Interviewer: The target is a TLDc domain-containing protein from Eumetazoa, with this sequence: MVGVTWRLAFSTTRHGSSLKALYRKLSGTDSPALIVIKDAIFGAFLSHPLRLSEAFYGTGETFLFMLHPRYKCFRWTGENSFFIKGDLDCFAVGGGSGHFGLWVDENLFLGRSSPCYTFNNCCLSETDDFRIMELEVWTFSN

The starting binder is a nanobody, numbered sequentially along its chain: QVQLQESGGGLVQAGGSLRLSCAASGNSFSTFVMGWYRQAPGKEREFVAAILRSGITSYADSVKGRFTISRDNAKNTVYLQMNSLKPEDTAVYYCASLFEGYWGQGTQVTVSS

Predicted complex (target, then binder):
């Protein structure tokens, strides 16, 4: 990570609220990505770009985080390998037993967060279901 | 390893202002998200403000409009300008490098009526 440059690859403010547009914006990259959800900052660091996939992918470098009300970082537990999943109508980070650490709909407008086995996280938001004020995705370049 | 050093705390009357500084050592990843948290006696450490390397900011509702977080990436330093201070702002203020979980030692801010 030393010497890398962060780039804003996508934001709902600049690029609209479409998961398909987000997938398109990240296509052709192979860098890790950081997803930041506002106005209470929380999100996920992804080991690989968010993309459509038939199964969960990525590595244990993936983690969930929250800044409010307190700082917490939820790293891989080793219980499963359900890191990143991209579907046409949603994406998810962290899973197991029908629960997702972070889930976001195709309009990047509705989200859900629950404890999951992958990260042993708490709910990242004040409520299990939340509305997204803004979503940003950052990528690395060398 | 990231090292964080806060400065600028002190005693100030209500309605006054203070500017906190946090000098950080570290790379662009470890300092990508920097923040200020505070802890009053007998309470848990709570979020005050955060700033991304890009300059994008977020604030706790209790400080919006009164506090401004900023950063100087060339100096690797983060600032918290605190205006219109209230007695309830009294706390130890901590600078944090959030993705790696490093914290400074804290600087005391005391706001008297």
């Amino acid at each position: 990570m030393v010497g890398v440059t962060w780039r804003l690859a996508f934001s709902t403010t600049r690029h609209g609220s479409s998961l398909k547009a987000l997938y398109r914006k990240l296509s052709g990259t192979d860098s890790p990505a950081l997803i930041v959800i506002k106005d209470a900052i929380f999100g996920a660091f992804l080991s690989h770009p968010l993309r459509l996939s038939e199964a969960f992918y990525g590595t244990g470098e993936t983690f969930l985080f929250m800044l409010h009300p307190r700082y917490k970082c939820f790293r891989w537990t080793g219980e499963n390998s359900f890191f990143i999943k991209g579907d046409l109508d949603c994406f998810a980070v962290g899973g197991g037993s029908g629960h997702f650490g972070l889930w976001v709909d195709e309009n990047l407008f509705l989200g859900r967060s629950s404890p999951c086995y992958t990260f042993n996280n708490c709910c990242l938001s004040e409520t299990d279901d939340f509305r997204i004020m803004e979503l940003e995705v950052w990528t690395f370049s060398n | 390893q990231v090292q964080l050093q806060e400065s600028g705390g002190g005693l100030v009357q209500a309605g006054g202002s203070l500017r906190l500084s946090c000098a950080a050592s570290g790379n662009s990843f470890s300092t990508f998200v920097m923040g200020w948290y505070r802890q009053a006696p007998g309470k848990e450490r709570e979020f005050v403000a955060a700033i991304l390397r890009s300059g994008i900011t977020s604030y706790a509702d209790s400080v919006k409009g009164r506090f401004t977080i900023s950063r100087d990436n060339a100096k690797n330093t983060v600032y918290l300008q605190m205006n219109s201070l209230k007695p309830e702002d009294t706390a130890v203020y901590y600078c944090a490098s959030l993705f790696e979980g490093y914290w400074g030692q804290g600087t005391q801010v005391t706001v008297s009526s």

Designer: The structures here are computed, so every effect on binding is a prediction rather than a measurement.

Interviewer: What happens to the nanobody with V to R at position 33, in CDR1, and F to L at position 99, in CDR3?

Designer: Predicted affinity falls sharply, and no reliable pose emerges. Originally, V33 only grazes target L67, while F99 rests against target L34, F63 and F65. A buried charge or the loss of the ring could each disrupt this oily surface. The starting design remains the reference.

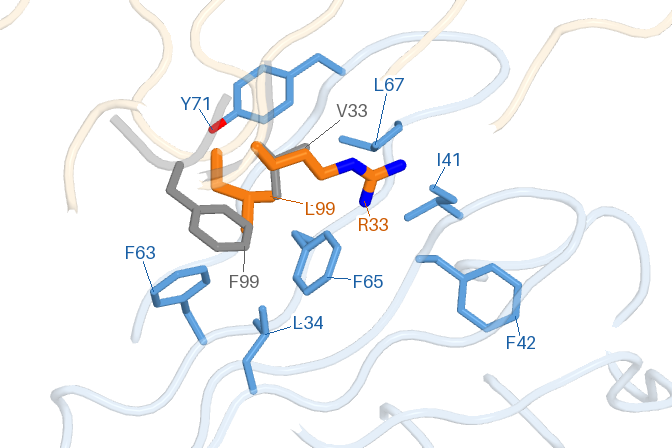
V33R and F99L, overlaid on the earlier pose near target L34, F63, F65 and L67, with old side chains gray, new ones orange and target residues blue. Throughout, dashed lines are the polar contacts of just the one model drawn; the text goes by what most predictions agree on, which may be fewer bonds.

Interviewer: And L to H at position 52, in CDR2, by itself?

Designer: Again predicted affinity falls steeply, with no dependable pose. L52 lies against target I41, so I infer that a polar ring suits this spot less well than an aliphatic side chain.

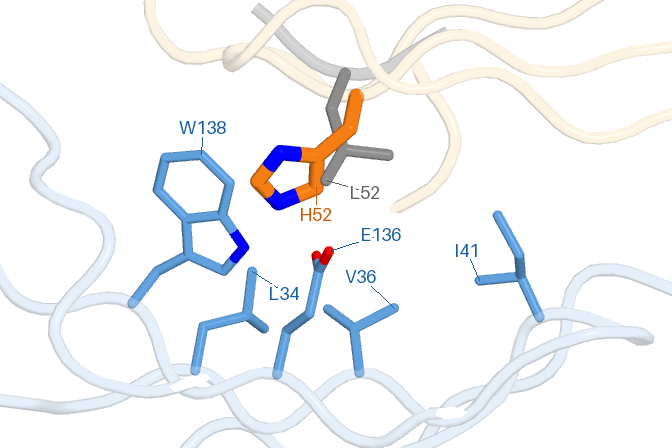
L52H, overlaid on the earlier pose near target V36, I41 and W138.

Interviewer: How about T to L at position 31, in CDR1, with R to Y at position 53, in CDR2?

Designer: Predicted affinity rises, and this mutant becomes the reference. Where R53 hardly reaches target W6, Y53 settles against it. Neither residue at 31 makes a lasting contact, and binder S28 loses its hydrogen bond to the backbone of target V4. The new aromatic contact is a plausible cause, though the two substitutions aren't separated.

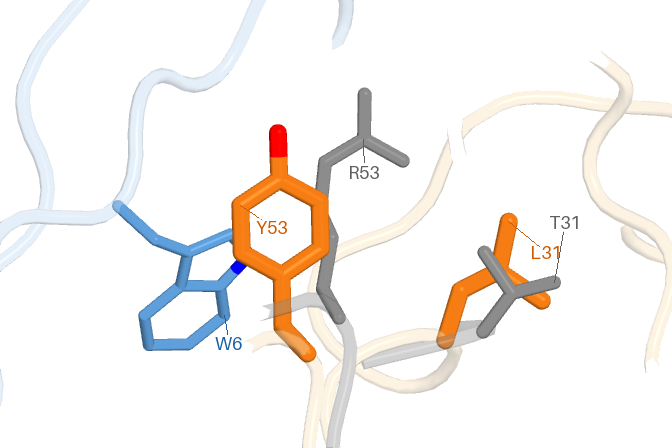
R53Y and T31L, with target W6.

Interviewer: What comes of I to R at position 56, L to Y at position 98 and F to M at position 99?

Designer: A large fall in predicted affinity, and the pose is uncertain. In the reference, I56 of CDR2 touches target K38, which could repel an arginine. In CDR3, L98 meets target Y71 through packing and a backbone hydrogen bond, and F99 covers its hydrophobic patch. Any of the substitutions could be responsible.

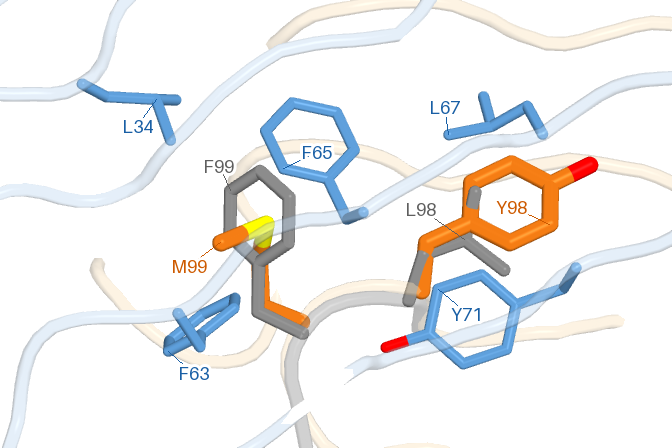
F99M and L98Y, near target L34, F63, F65 and Y71.

Interviewer: Take S to A at position 28, in CDR1, with I to S at position 56 and S to K at position 58, in CDR2.

Designer: Predicted affinity rises, so all three carry forward. S28 only brushes target M1, whereas A28 nestles against target V4, T5, W6 and F140, with a backbone hydrogen bond to W6. S56 hydrogen-bonds to target K38, which isoleucine merely leans on. K58 reaches target L67 and H68, where serine scarcely meets I41. Binder F32 also gains target V36. The credit can't be divided.

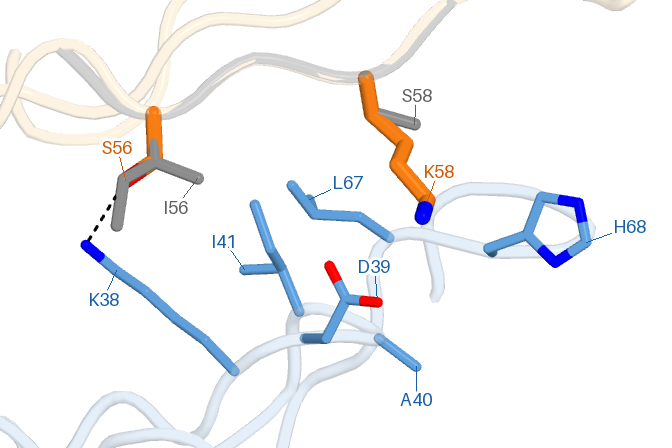
S58K and I56S, with the old binder overlaid on the new pose, near target K38, I41, L67 and H68.

Interviewer: What about L to H at position 52, now with L to F at position 98?

Designer: Predicted affinity falls a long way. H52 keeps target V36 and gains W138, but gives up leucine's contacts with I41 and L67. F98 adds target L67 and a backbone hydrogen bond to Y71, while binder A28 slips off target V4 and F140. Histidine's earlier showing alone makes it the likelier culprit.

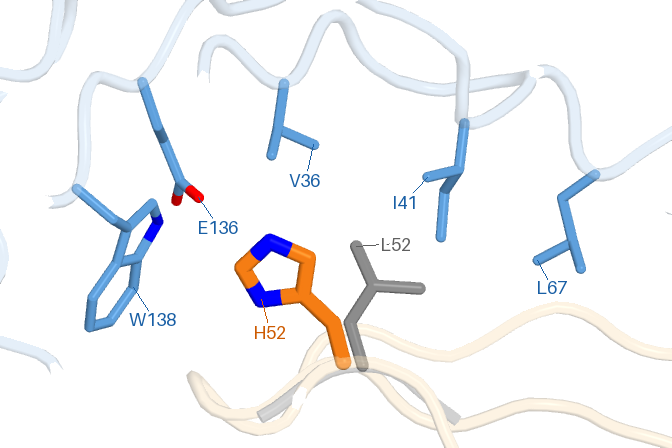
L52H, near target V36, I41, L67 and W138.

Interviewer: And V to L at position 33 with L to I at position 52?

Designer: This pair makes predicted affinity rise and gives a new reference. V33 barely reaches target L67, but the longer L33 meets target F65 and Y71. I52 retains target I41 while letting go of V36 and L67. Better filling at 33 may outweigh that loss, although neither substitution is tested alone.

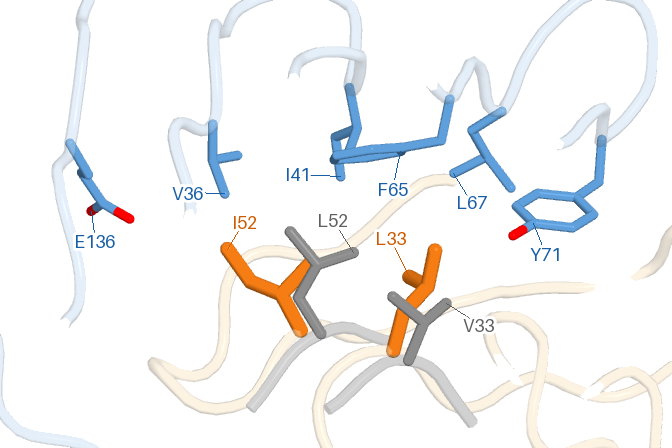
V33L and L52I, near target I41, F65, L67 and Y71.

Interviewer: Consider A to W at position 28, S to E at position 56 and F to Y at position 99.

Designer: Predicted affinity falls heavily, and there is no trustworthy pose. A28 sits close against target T5, W6 and F140, where tryptophan may not fit. The mutant also replaces the serine that bonds to target K38 and brings a hydroxyl to F99's nonpolar patch, so there are several suspects.

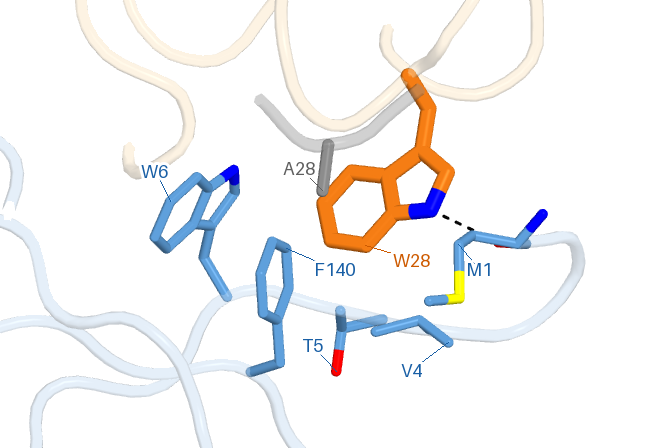
A28W, near target V4, T5, W6 and F140.

Interviewer: Within CDR3, what do L to F at position 98 and F to H at position 99 do?

Designer: They bring a steep fall in predicted affinity. H99 leaves target L34, F63 and F65 and only skims Y71 and R75. F98 holds on to target Y71 and picks up F63 and F65, but a neighboring ring apparently can't stand in for F99.

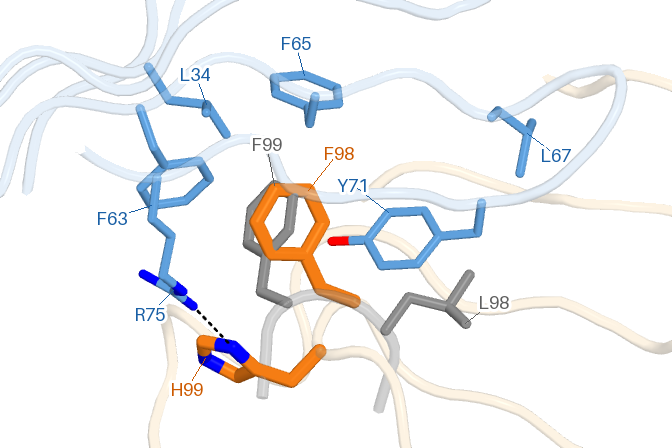
F99H and L98F, near target L34, F63, F65, Y71 and R75.

Interviewer: Suppose we have F to P at position 29, L to V at position 33 and Y to R at position 53?

Designer: Predicted affinity falls sharply, and the binder shifts on the target. F29, in CDR1, lies against target F45 and F63, while proline makes no steady contact. V33 trades target F65 and Y71 for L67, and R53 keeps W138 but loses W6. Binder A28 also comes off target T5 and W6. New backbone bonds elsewhere don't seem to make up for the lost packing.

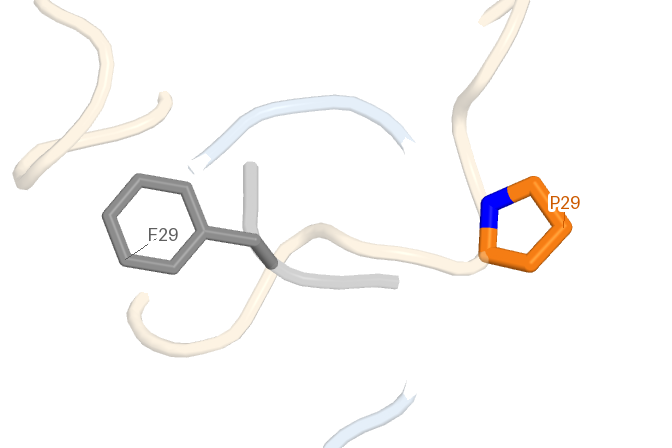
F29P, with the old binder overlaid on the new pose and no target residue near enough to draw.

Interviewer: What does T to A at position 57, in CDR2, do alone?

Designer: Predicted affinity rises, and A57 joins the reference. Neither side chain has a steady contact with the target. Neighboring binder K58 gains target I41, perhaps through a small loop adjustment, but the contacts don't really explain the result.

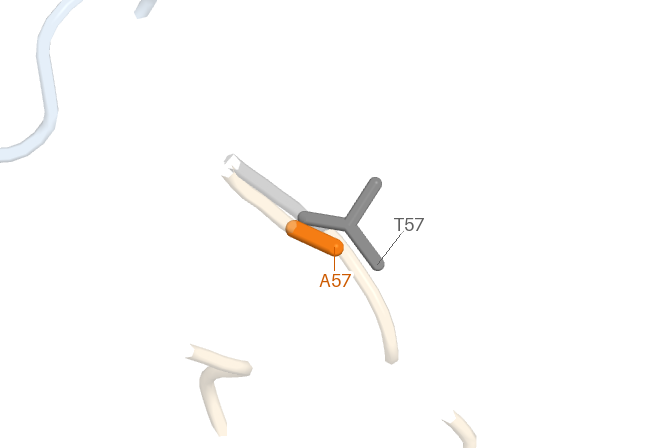
T57A, with no target residue near enough to draw.

Interviewer: How does the binder fare with A to S at position 28, L to V at position 33 and S to I at position 56?

Designer: These reversions make predicted affinity fall greatly. S28 loses alanine's seat against target T5, W6 and F140, and V33 no longer reaches target Y71. I56 touches target K38 and I41 but can't supply serine's hydrogen bond. Binder K58 also loses the salt bridge it makes with target D39 in the reference.

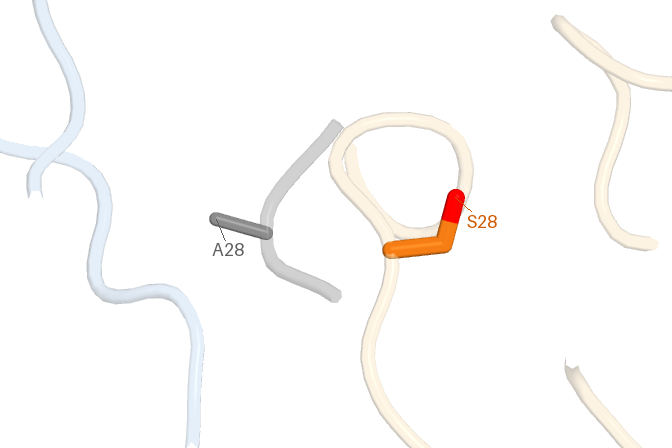
A28S, with the old binder overlaid on the new pose and no target residue near enough to draw.

Interviewer: And L to P at position 33 with F to Y at position 99?

Designer: The fall in predicted affinity is large, with no credible pose. Proline removes the leucine that touches target Y71 and may distort the binder's backbone. Tyrosine would put a polar group among target L34, F63 and F65. Either could account for it.

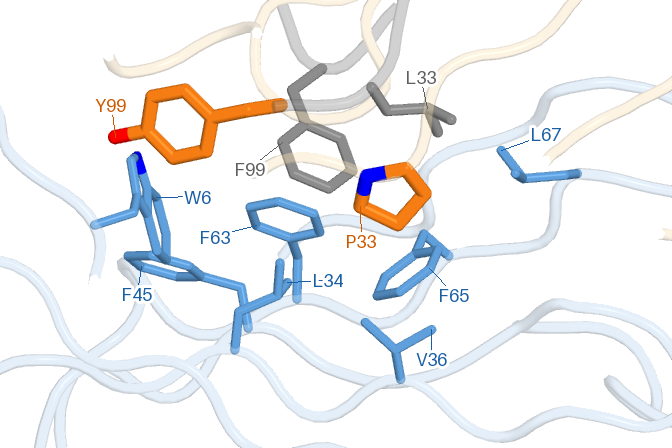
F99Y and L33P, near target L34, F63, F65 and L67.

Interviewer: What follows from Y to F at position 53 and K to L at position 58?

Designer: Predicted affinity falls, though less drastically. F53 keeps tyrosine's contacts with target W6 and W138. L58 preserves packing with target I41 and L67 and adds A40 and H68, but loses lysine's salt bridge and hydrogen bond to D39. That suggests the charged tip matters, though the missing hydroxyl at 53 could contribute.

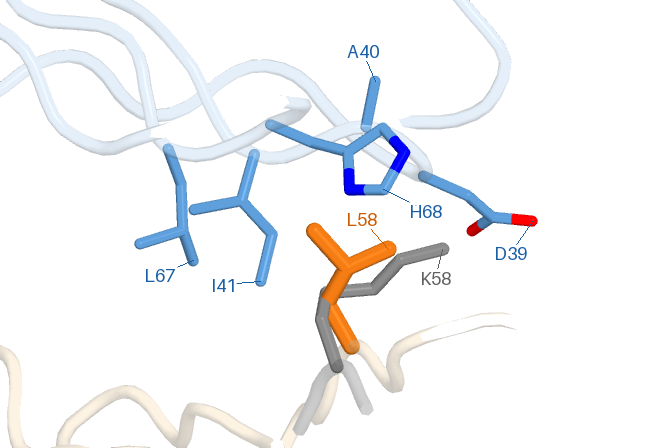
K58L, near target D39, A40, I41, L67 and H68.

Interviewer: What of S to K at position 54, in CDR2, with L to D at position 98 and F to L at position 99?

Designer: Predicted affinity falls markedly. K54 largely loses serine's contact with target W138. D98 still meets target Y71, but places a charge beside L67. L99 keeps only target F65 from the patch that phenylalanine spans. Binder A28 and L33 lose packing too, so the disturbance reaches CDR1.

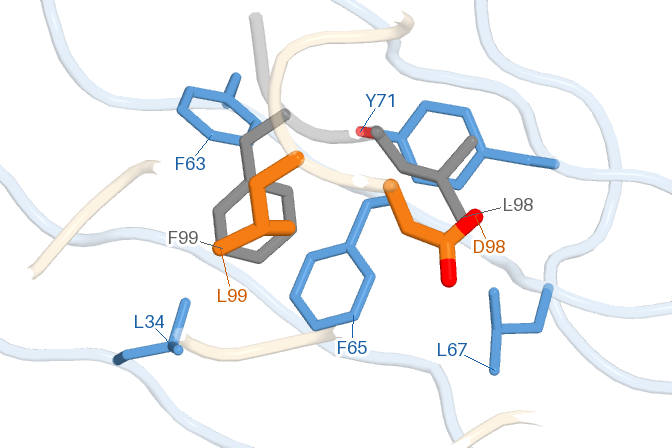
F99L and L98D, near target L34, F63, F65, L67 and Y71.

Interviewer: And Y to K at position 53, on its own?

Designer: There is a clear fall in predicted affinity. K53 still lies against target W6 and W138, but a flexible chain probably matches those tryptophans less well than a flat ring. Binder K58 also loses its salt bridge to target D39, so part of the effect may be indirect.

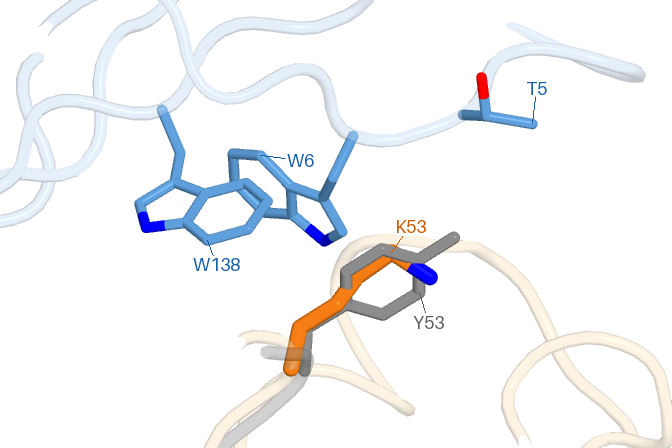
Y53K, near target T5, W6 and W138.

Interviewer: How about A to S at position 28, S to I at position 56 and K to T at position 58?

Designer: Predicted affinity falls far below the reference. S28 keeps the backbone bond to target W6 and bonds to V4, but loses packing against W6 and F140. I56 gives up the hydrogen bond to target K38, and the short T58 retains L67 without reaching D39 or I41. Losing the polar links in CDR2 may be much of the cost.

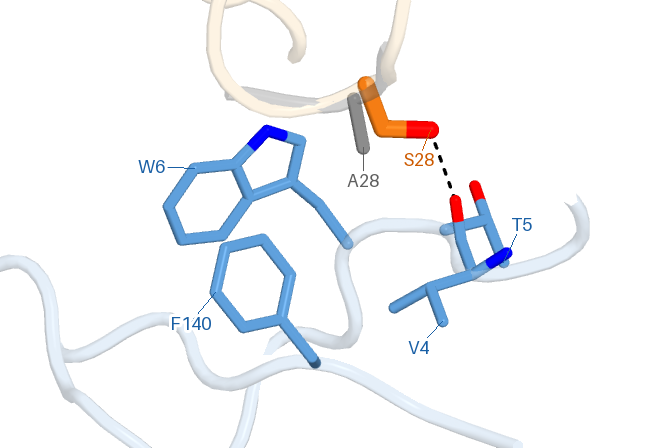
A28S, near target V4, T5, W6 and F140.

Interviewer: And S to Y at position 54 with S to E at position 56?

Designer: Predicted affinity falls substantially. Y54 touches target W138, as serine already does. E56 forms a salt bridge with target K38, but also comes close to target E134 and E136. Repulsion there may outweigh the attraction, or the bulk at 54 may be to blame.

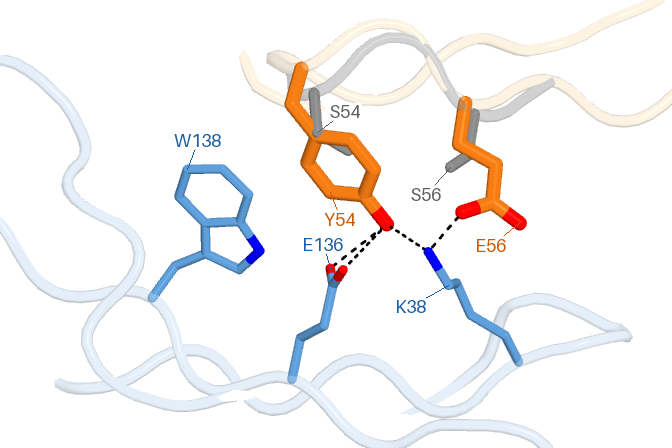
S54Y and S56E, near target K38, E136 and W138.

Interviewer: Which design comes out best overall?

Designer: The reference that gains A57. It also carries A28, L31, L33, I52, Y53, S56 and K58, has a confidently modeled interface, and is predicted to bind far better than the start. Its sequence is: QVQLQESGGGLVQAGGSLRLSCAASGNAFSLFLMGWYRQAPGKEREFVAAIIYSGSAKYADSVKGRFTISRDNAKNTVYLQMNSLKPEDTAVYYCASLFEGYWGQGTQVTVSS

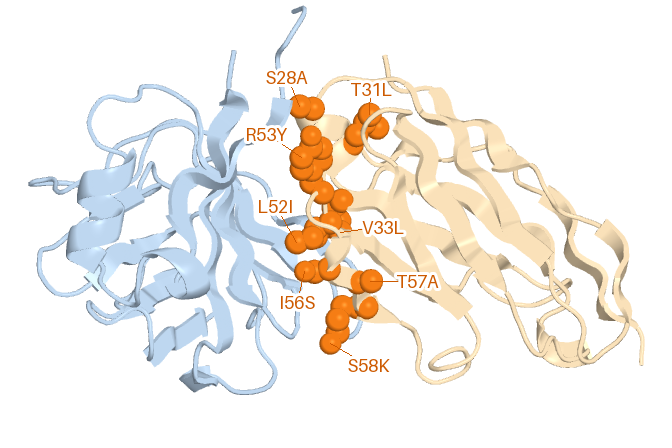
The whole final complex, with the target pale blue, the binder pale orange and side chains that differ from the start as orange spheres.

Interviewer: So what does this target want from a binder?

Designer: The predictions favor aromatic rings over its hydrophobic strands. Binder F99 covers target L34, F63 and F65; F29 meets F45, F63 and F140; F32 meets W6, L34, V36 and W138; and Y53 lies against both tryptophans. Aliphatic residues fill in around them, with binder L33 and L98 on target Y71, I52 on I41, and a small A28 beside W6. At the polar edge, the predictions favor serine at 56 for target K38 and lysine at 58 for target D39, along with alanine at 57.

They disfavor histidine at 52 and lysine at 53. On the weaker evidence of combined substitutions, they also argue against replacing F99, proline at 29 or 33, bulk at 28 or 54, and a charge at 56, where the target presents both acidic and basic neighbors.